Target, the hydrogenase maturation factor HypA from Vibrio sp. vnigr-6D03: MHEMSICESIVQTLDQQAQQQSFSRVKTVCLEIGQLASVEIDALTFCFDVVANDTIAHGAELVIERVAGSAWCEPCQRTVALEARYSPCQYCGSFGLLLTGGDEMRIKEVEVN

Starting nanobody (VHH): QVQLVESGGGLVQAGGSLRLSCAASGYTDSIYLMGWFRQAPGKEREGVAAMFIEDGSTLYADSVKGRFTISRDKGKNTVYLQMDSLKPEDTATYYCAALLSSSSSGSGSQWGQGTQVTVSS

In silico complex, binder last:
């Protein structure tokens, strides 16, 4: 379900950009997707192939760039790597870290004709 | 692991209807997404419809909205594609596909061998 909504939003954004920038076909869509975002990449790609059909993004290559998880650890006063959203700090064991990266999902780049 | 078998294809006049079936067998509890794709001669394969198995959410390609309906058999891993108001442009080989939630995190797509749909004018 989540992946369906994401794909619909991507195509809507591409349609809006096409109107503003006068392109009519998309060759590649590059997405940044955080390691901590709750997105199944295979499902996203599967759904994109359906939603993009009969749009300017039909046949477009979907390129996924993963963004590493990171969080601020207040006791350690530094940013630490985070493999799972609720993991403790690997250095001090503190919980409740402040996420600083790796939960975003956005269109980074679009290649058009 | 999982096998998909399509059926229901055939030759039909424009304006007619067909119902495709995709029966999944094997370790089907891991299937979470099923869909239909099609490929006409000389064209790239394109998505037609998809369904998330758990909640029944559906997606359709714009060109088939209002004409095609994806559905499933209650309690079984069989999905259907009801195709109404068929046009010659719908002529293609139709493939069923499924995504598996593999515990080993490998790529988990499975594809059927396809069923031919031919719509004559």
């Amino acid at each position: 379900m989540h992946e369906m909504s994401i794909c619909e939003s991507i195509v809507q954004t591409l349609d809006q950009q096409a109107q503003q920038q006068s392109f009519s076909r998309v060759k590649t869509v590059c997405l940044e997707i955080g390691q901590l975002a709750s997105v199944e990449i295979d499902a996203l790609t599967f759904c994109f192939d359906v939603v993009a059909n009969d749009t300017i993004a039909h046949g477009a290559e979907l390129v996924i760039e993963r963004v590493a998880g990171s969080a601020w650890c207040e006791p350690c006063q530094r940013t630490v790597a985070l493999e799972a959203r609720y993991s403790p700090c690997q250095y001090c064991g503190s919980f409740g870290l402040l996420l600083t990266g790796g939960d975003e999902m956005r269109i980074k780049e679009v290649e058009v004709n | 692991q999982v096998q998909l078998v399509e059926s229901g294809g055939g030759l039909v006049q424009a304006g007619g209807s067909l119902r495709l079936s995709c029966a999944a067998s094997g370790y089907t509890d891991s299937i979470y997404l099923m869909g239909w794709f099609r490929q006409a001669p000389g064209k790239e394969r394109e998505g037609v419809a998809a369904m998330f198995i758990e909640d029944g959410s559906t997606l359709y390609a714009d060109s088939v909205k209002g004409r095609f309906t994806i559905s499933r058999d209650k309690g079984k891993n069989t999905v259907y594609l009801q195709m109404d108001s068929l046009k010659p442009e719908d002529t293609a080989t139709y493939y069923c596909a499924a995504l598996l939630s593999s515990s080993s995190s490998g790529s988990g797509s499975q594809w059927g061998q396809g069923t031919q749909v031919t719509v004559s004018s």

The site is mostly helical. HypA presents a hydrophobic patch of M4, A43, F46, C47, V50 and V51, bordered by the acidic E8, D42 and D49 and by loop residues such as M1, N53 and D54. Numbering runs sequentially along each chain and follows no antibody scheme.

In the starting design, the nanobody's L33, F37, A50, A97 and L99 surround the target's F46, while F52, S57 and L59 of CDR2 rest against its M4. The framework adds hydrogen bonds, from G47 to the target's D49 and N53 and from S63 to its D54.

All structures here are computed, and every binding outcome is inferred from them without any measurement. Each variant edits the nanobody and is compared with the parent, meaning the best design up to that point.

## S57D in CDR2

S57D leaves predicted binding essentially unchanged. The serine lies against the target's M4, and aspartate keeps that contact while adding a hydrogen bond to the backbone of the target's M1. The new bond may only repay the cost of stripping water from a carboxylate. The starting design remains the parent.

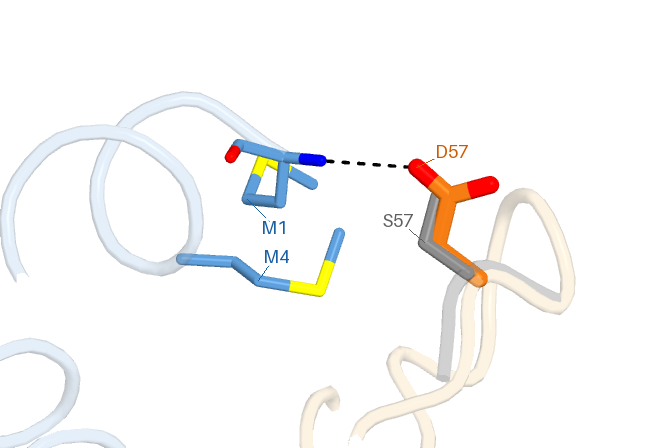
S57D beside the target's M1 and M4, with the old side chain in gray, the new one in orange and target residues in blue. In every panel, a dashed line is a polar contact in that particular model; the text goes by what most predictions agree on, which may be fewer bonds.

## L33P in CDR1

L33P is predicted to weaken binding severely. Leucine covers the target's A43 and F46, whereas the proline variant cannot be placed on HypA with any confidence. Proline shortens the side chain, removes a backbone NH and restricts the chain, so both the packing and the local fold may suffer. L33 stays.

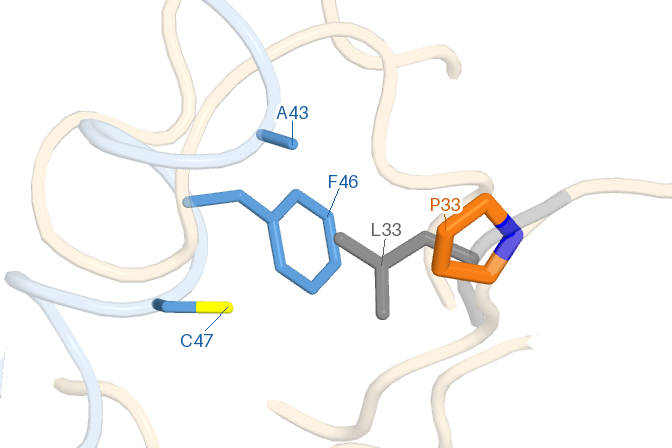
L33P laid onto the parent's pose, with the target's A43, F46 and C47.

## S109P in CDR3

With S109P, predicted binding is improved. The serine makes no lasting contact, but the proline ring sits against the target's F46, and the backbone of the nanobody's G106 gains a hydrogen bond to the target's D42. Proline pairs well with aromatic rings, and it probably also steadies this flexible stretch of serines and glycines. This variant becomes the parent.

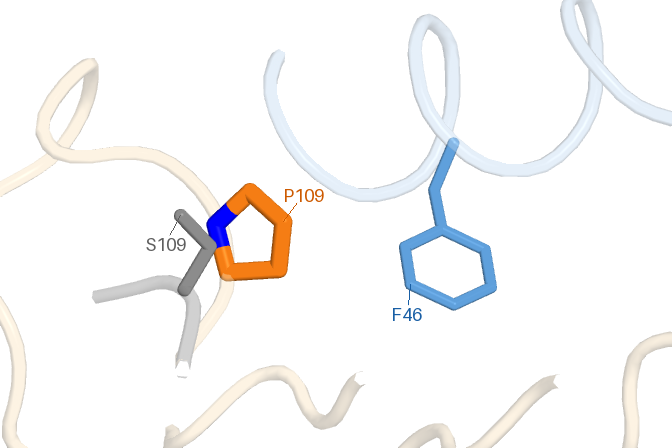
S109P with the target's F46.

## F52D in CDR2

F52D is superior by the score. Phenylalanine touches the target's M1, M4, A43 and C47, and aspartate keeps only M1. Its neighbours, however, close in on that methionine: the nanobody's Y32 and L33 now pack against it, and D55 hydrogen-bonds to its backbone.

Removing the ring plausibly lets the target's N-terminus settle between CDR1 and CDR2, where an acid could also complement its free amino group. The parent now carries F52D/S109P.

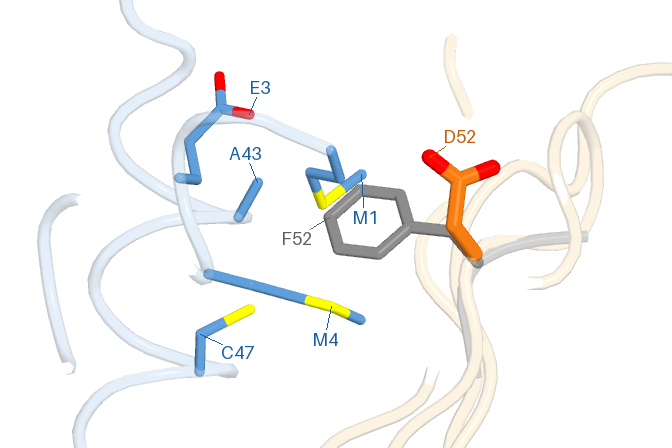
F52D with the target's M1, E3, M4, A43 and C47.

## S104K in CDR3

S104K makes no appreciable difference to predicted binding. A lysine might be expected to pair with the target's D42, but like the serine it only grazes that residue. The charge probably stays out in solvent, and the edit is dropped.

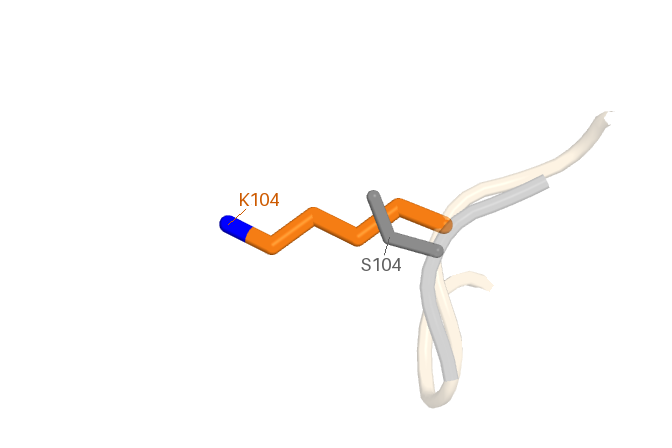
S104K, with no target residue near enough to be drawn.

## L99F in CDR3

L99F is far inferior by the score. Both side chains contact the target's D42, A43 and F46, and the variant even gains backbone hydrogen bonds from the nanobody's S107 and G108 to D42. But its P109 leaves the target's F46, and its G47 loses the backbone-to-backbone bond with the target's D49.

The larger ring seems to wedge the partners into a different fit, with costs reaching as far as the framework. The parent keeps leucine.

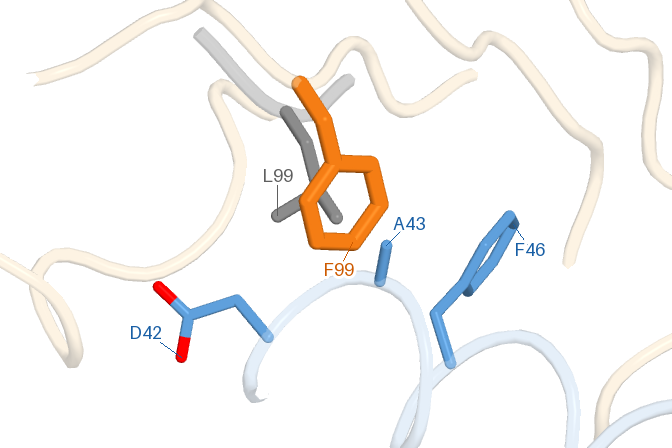
L99F with the target's D42, A43 and F46.

## Y32F in CDR1

Predicted binding holds steady with Y32F. Tyrosine leans on the target's M1, and phenylalanine does the same while also reaching A43. The hydroxyl appears dispensable, but the added contact brings no clear benefit, so Y32 is retained.

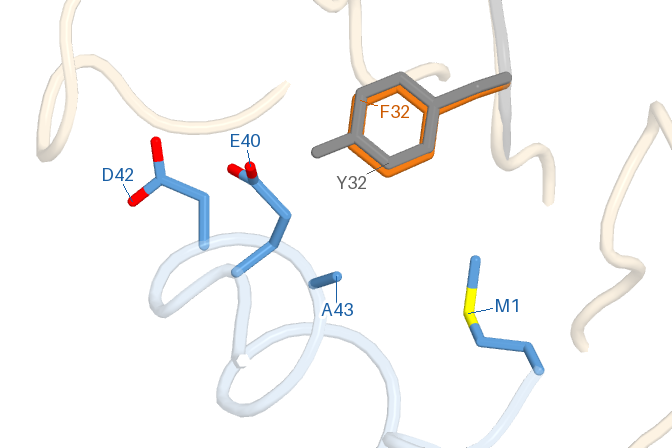
Y32F with the target's M1, E40, D42 and A43.

## G106T in CDR3

G106T ranks about level with the parent. The glycine backbone hydrogen-bonds to the target's D42, while threonine has no persistent contact at all. That bond arrived with S109P, and losing it so cheaply suggests that the earlier gain owes more to the proline's packing or stiffness. The edit is not kept.

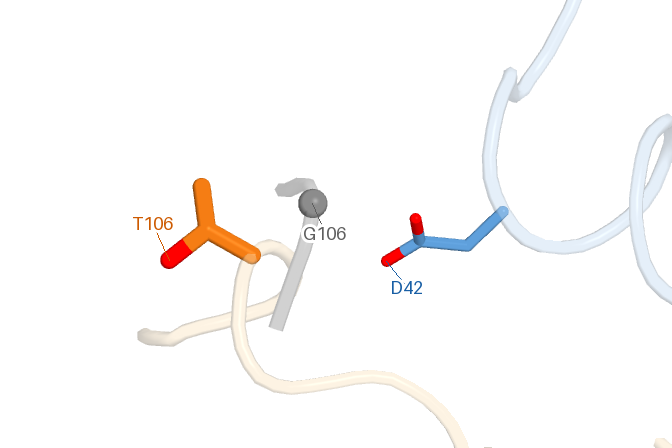
G106T with the target's D42.

## L59F in CDR2

With L59F, predicted binding is reduced. Leucine spans the target's M4, E8, C47, V50 and V51, and phenylalanine misses E8 and V51 despite being larger. Elsewhere, the nanobody's Y32 and D55 let go of the target's M1, and its S63 no longer packs against the target's D54. A flat ring probably fits between these helices less well than a branched aliphatic group. L59 stays.

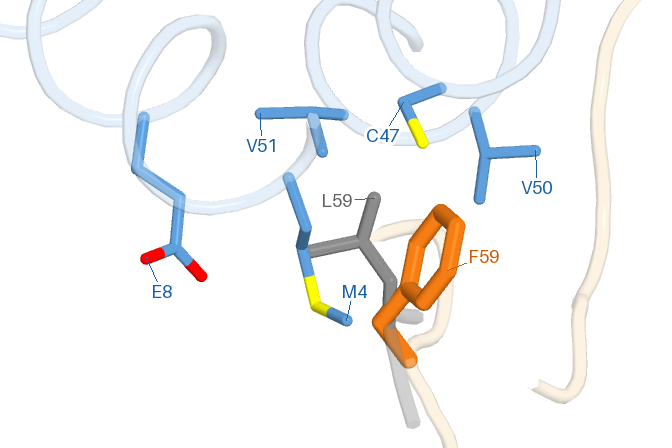
L59F with the target's M4, E8, C47, V50 and V51.

## S57D with F52D/S109P

On the present parent, S57D is again neutral by the score. By now the serine itself hydrogen-bonds to the backbone of the target's M1, as well as touching M4. Aspartate preserves the bond and gives up the M4 contact. Either small polar residue seems adequate, and serine remains.

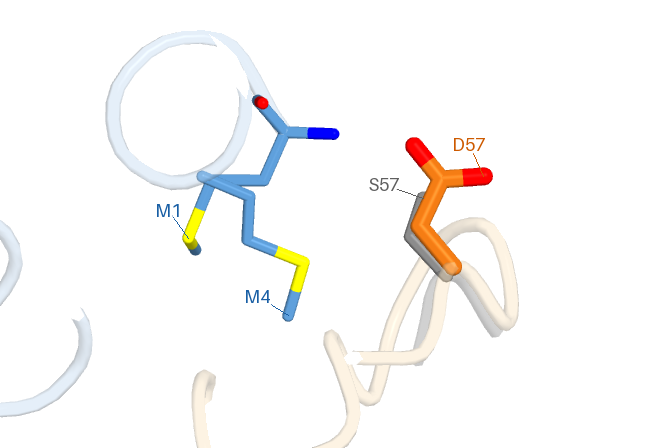
S57D with the target's M1 and M4.

## M34S in CDR1

M34S is predicted neither to strengthen nor to weaken binding. Methionine and serine both have only marginal contact with the target's F46. This position usually points into a nanobody's core, so a serine could cost stability without altering the interface. The parent keeps M34.

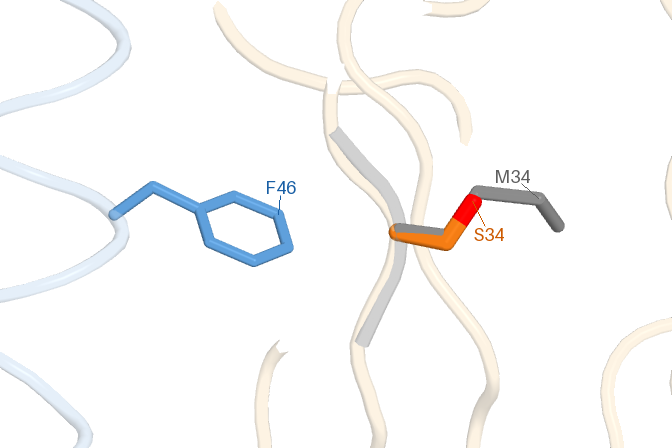
M34S with the target's F46.

## A98V in CDR3

Predicted binding is unchanged by A98V. Although the nanobody's A97 and L99 both press on the target's F46, the residue between them hardly meets it, as alanine or as valine. Side chains alternate direction along a strand, so the added bulk probably faces away. The edit is set aside.

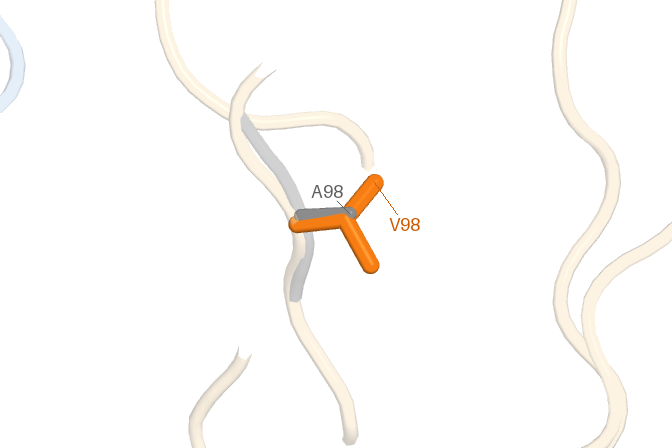
A98V, with no target residue close enough to be shown.

## D52E in CDR2

D52E is comparable to the parent by the score. Either acid rests against the target's M1, although with glutamate the nanobody's D55 loses its hydrogen bond to the M1 backbone. That bond alone is therefore unlikely to explain the benefit of F52D. An acid of either length seems to suit the position, and D52 is carried on.

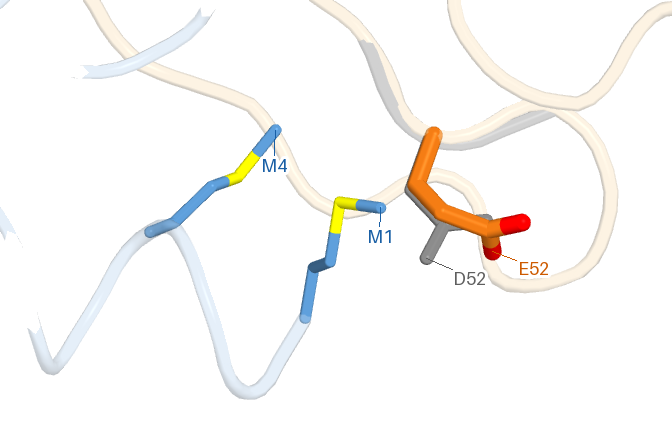
D52E with the target's M1 and M4.

## L99D in CDR3

L99D sharply reduces predicted binding. Leucine's contacts with the target's D42, A43 and F46 give way to a complex with no reliable pose. Aspartate would put a charge against nonpolar side chains and beside another acid. Taken with L99F, this suggests that the position needs both hydrophobicity and the right size. Leucine is kept.

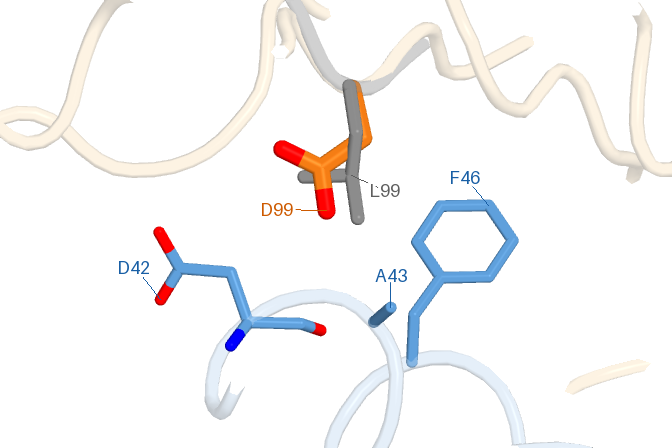
L99D overlaid on the parent's pose, with the target's D42, A43 and F46.

## L59Y in CDR2

L59Y is predicted to weaken binding greatly. Of leucine's partners on the target, tyrosine keeps only M4, abandoning E8, C47, V50 and V51. It instead contacts the target's M1 and hydrogen-bonds to its backbone, while the nanobody's Y32, D55 and S57 all lose their hold on that residue.

The ring seems to fit poorly, as in L59F, and the hydroxyl may compound this by drawing it away from the hydrophobic patch. The parent is unaltered.

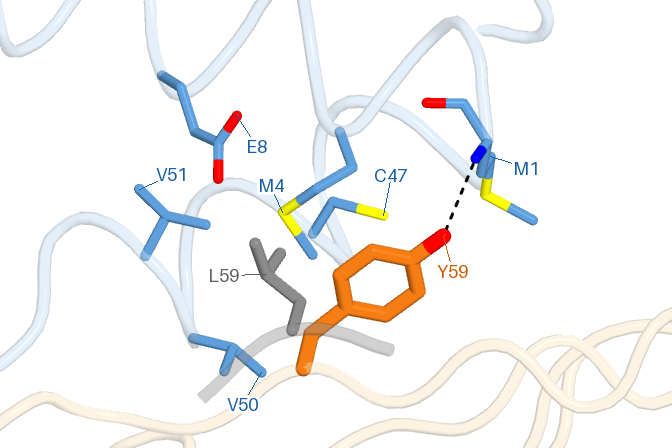
L59Y with the target's M1, M4, E8, C47, V50 and V51.

## T58R in CDR2

T58R has no clear effect on predicted binding. Threonine and arginine each just brush the target's M4, and the new charge finds no partner on HypA. The side chain probably points outward, and the edit is not adopted.

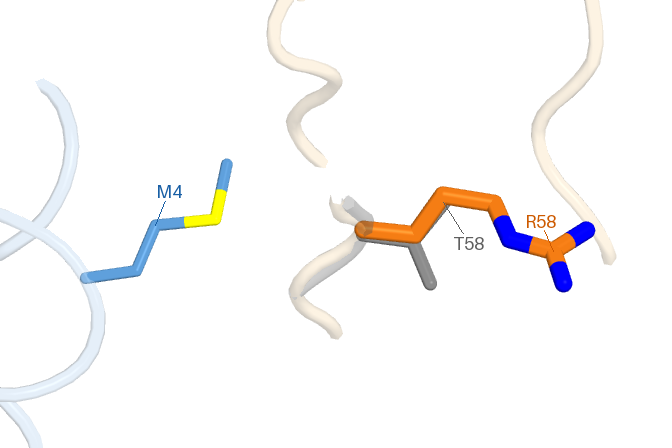
T58R with the target's M4.

## The resulting design

The best design overall carries F52D/S109P: QVQLVESGGGLVQAGGSLRLSCAASGYTDSIYLMGWFRQAPGKEREGVAAMDIEDGSTLYADSVKGRFTISRDKGKNTVYLQMDSLKPEDTATYYCAALLSSSSSGSGPQWGQGTQVTVSS

It is far superior to the starting design by the score, and its interface is predicted with confidence.

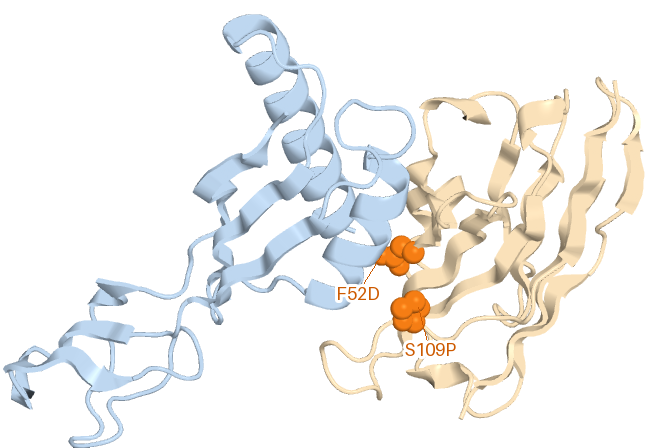
The whole final complex, with HypA in pale blue, the nanobody in pale orange and the side chains that differ from the start as orange spheres.

## What HypA wants from a binder

The predictions favor a close nonpolar fit around the target's F46. The nanobody's L33 and L99 cover it and the nearby A43, a proline at 109 adds to the enclosure, and F37, A50 and A97 complete it, though these last three are untested. A second anchor is the nanobody's L59, where leucine reaches the target's M4, E8, C47, V50 and V51 better than either aromatic tried.

Near the target's M1, the models prefer an acid to phenylalanine at nanobody position 52, and accept either aromatic at 32 and serine or aspartate at 57. The framework bonds from G47 and S63 to the target's D49, N53 and D54 are present in both the starting and final designs and look worth preserving.

The edits to avoid, by these predictions, are proline at nanobody position 33, phenylalanine or tyrosine at 59, and phenylalanine or aspartate at 99. Those tried at its peripheral positions 34, 58, 98, 104 and 106 offer no clear gain. Extra hydrogen bonds are a poor guide here, since they do not rescue predicted binding when the hydrophobic fit is disturbed.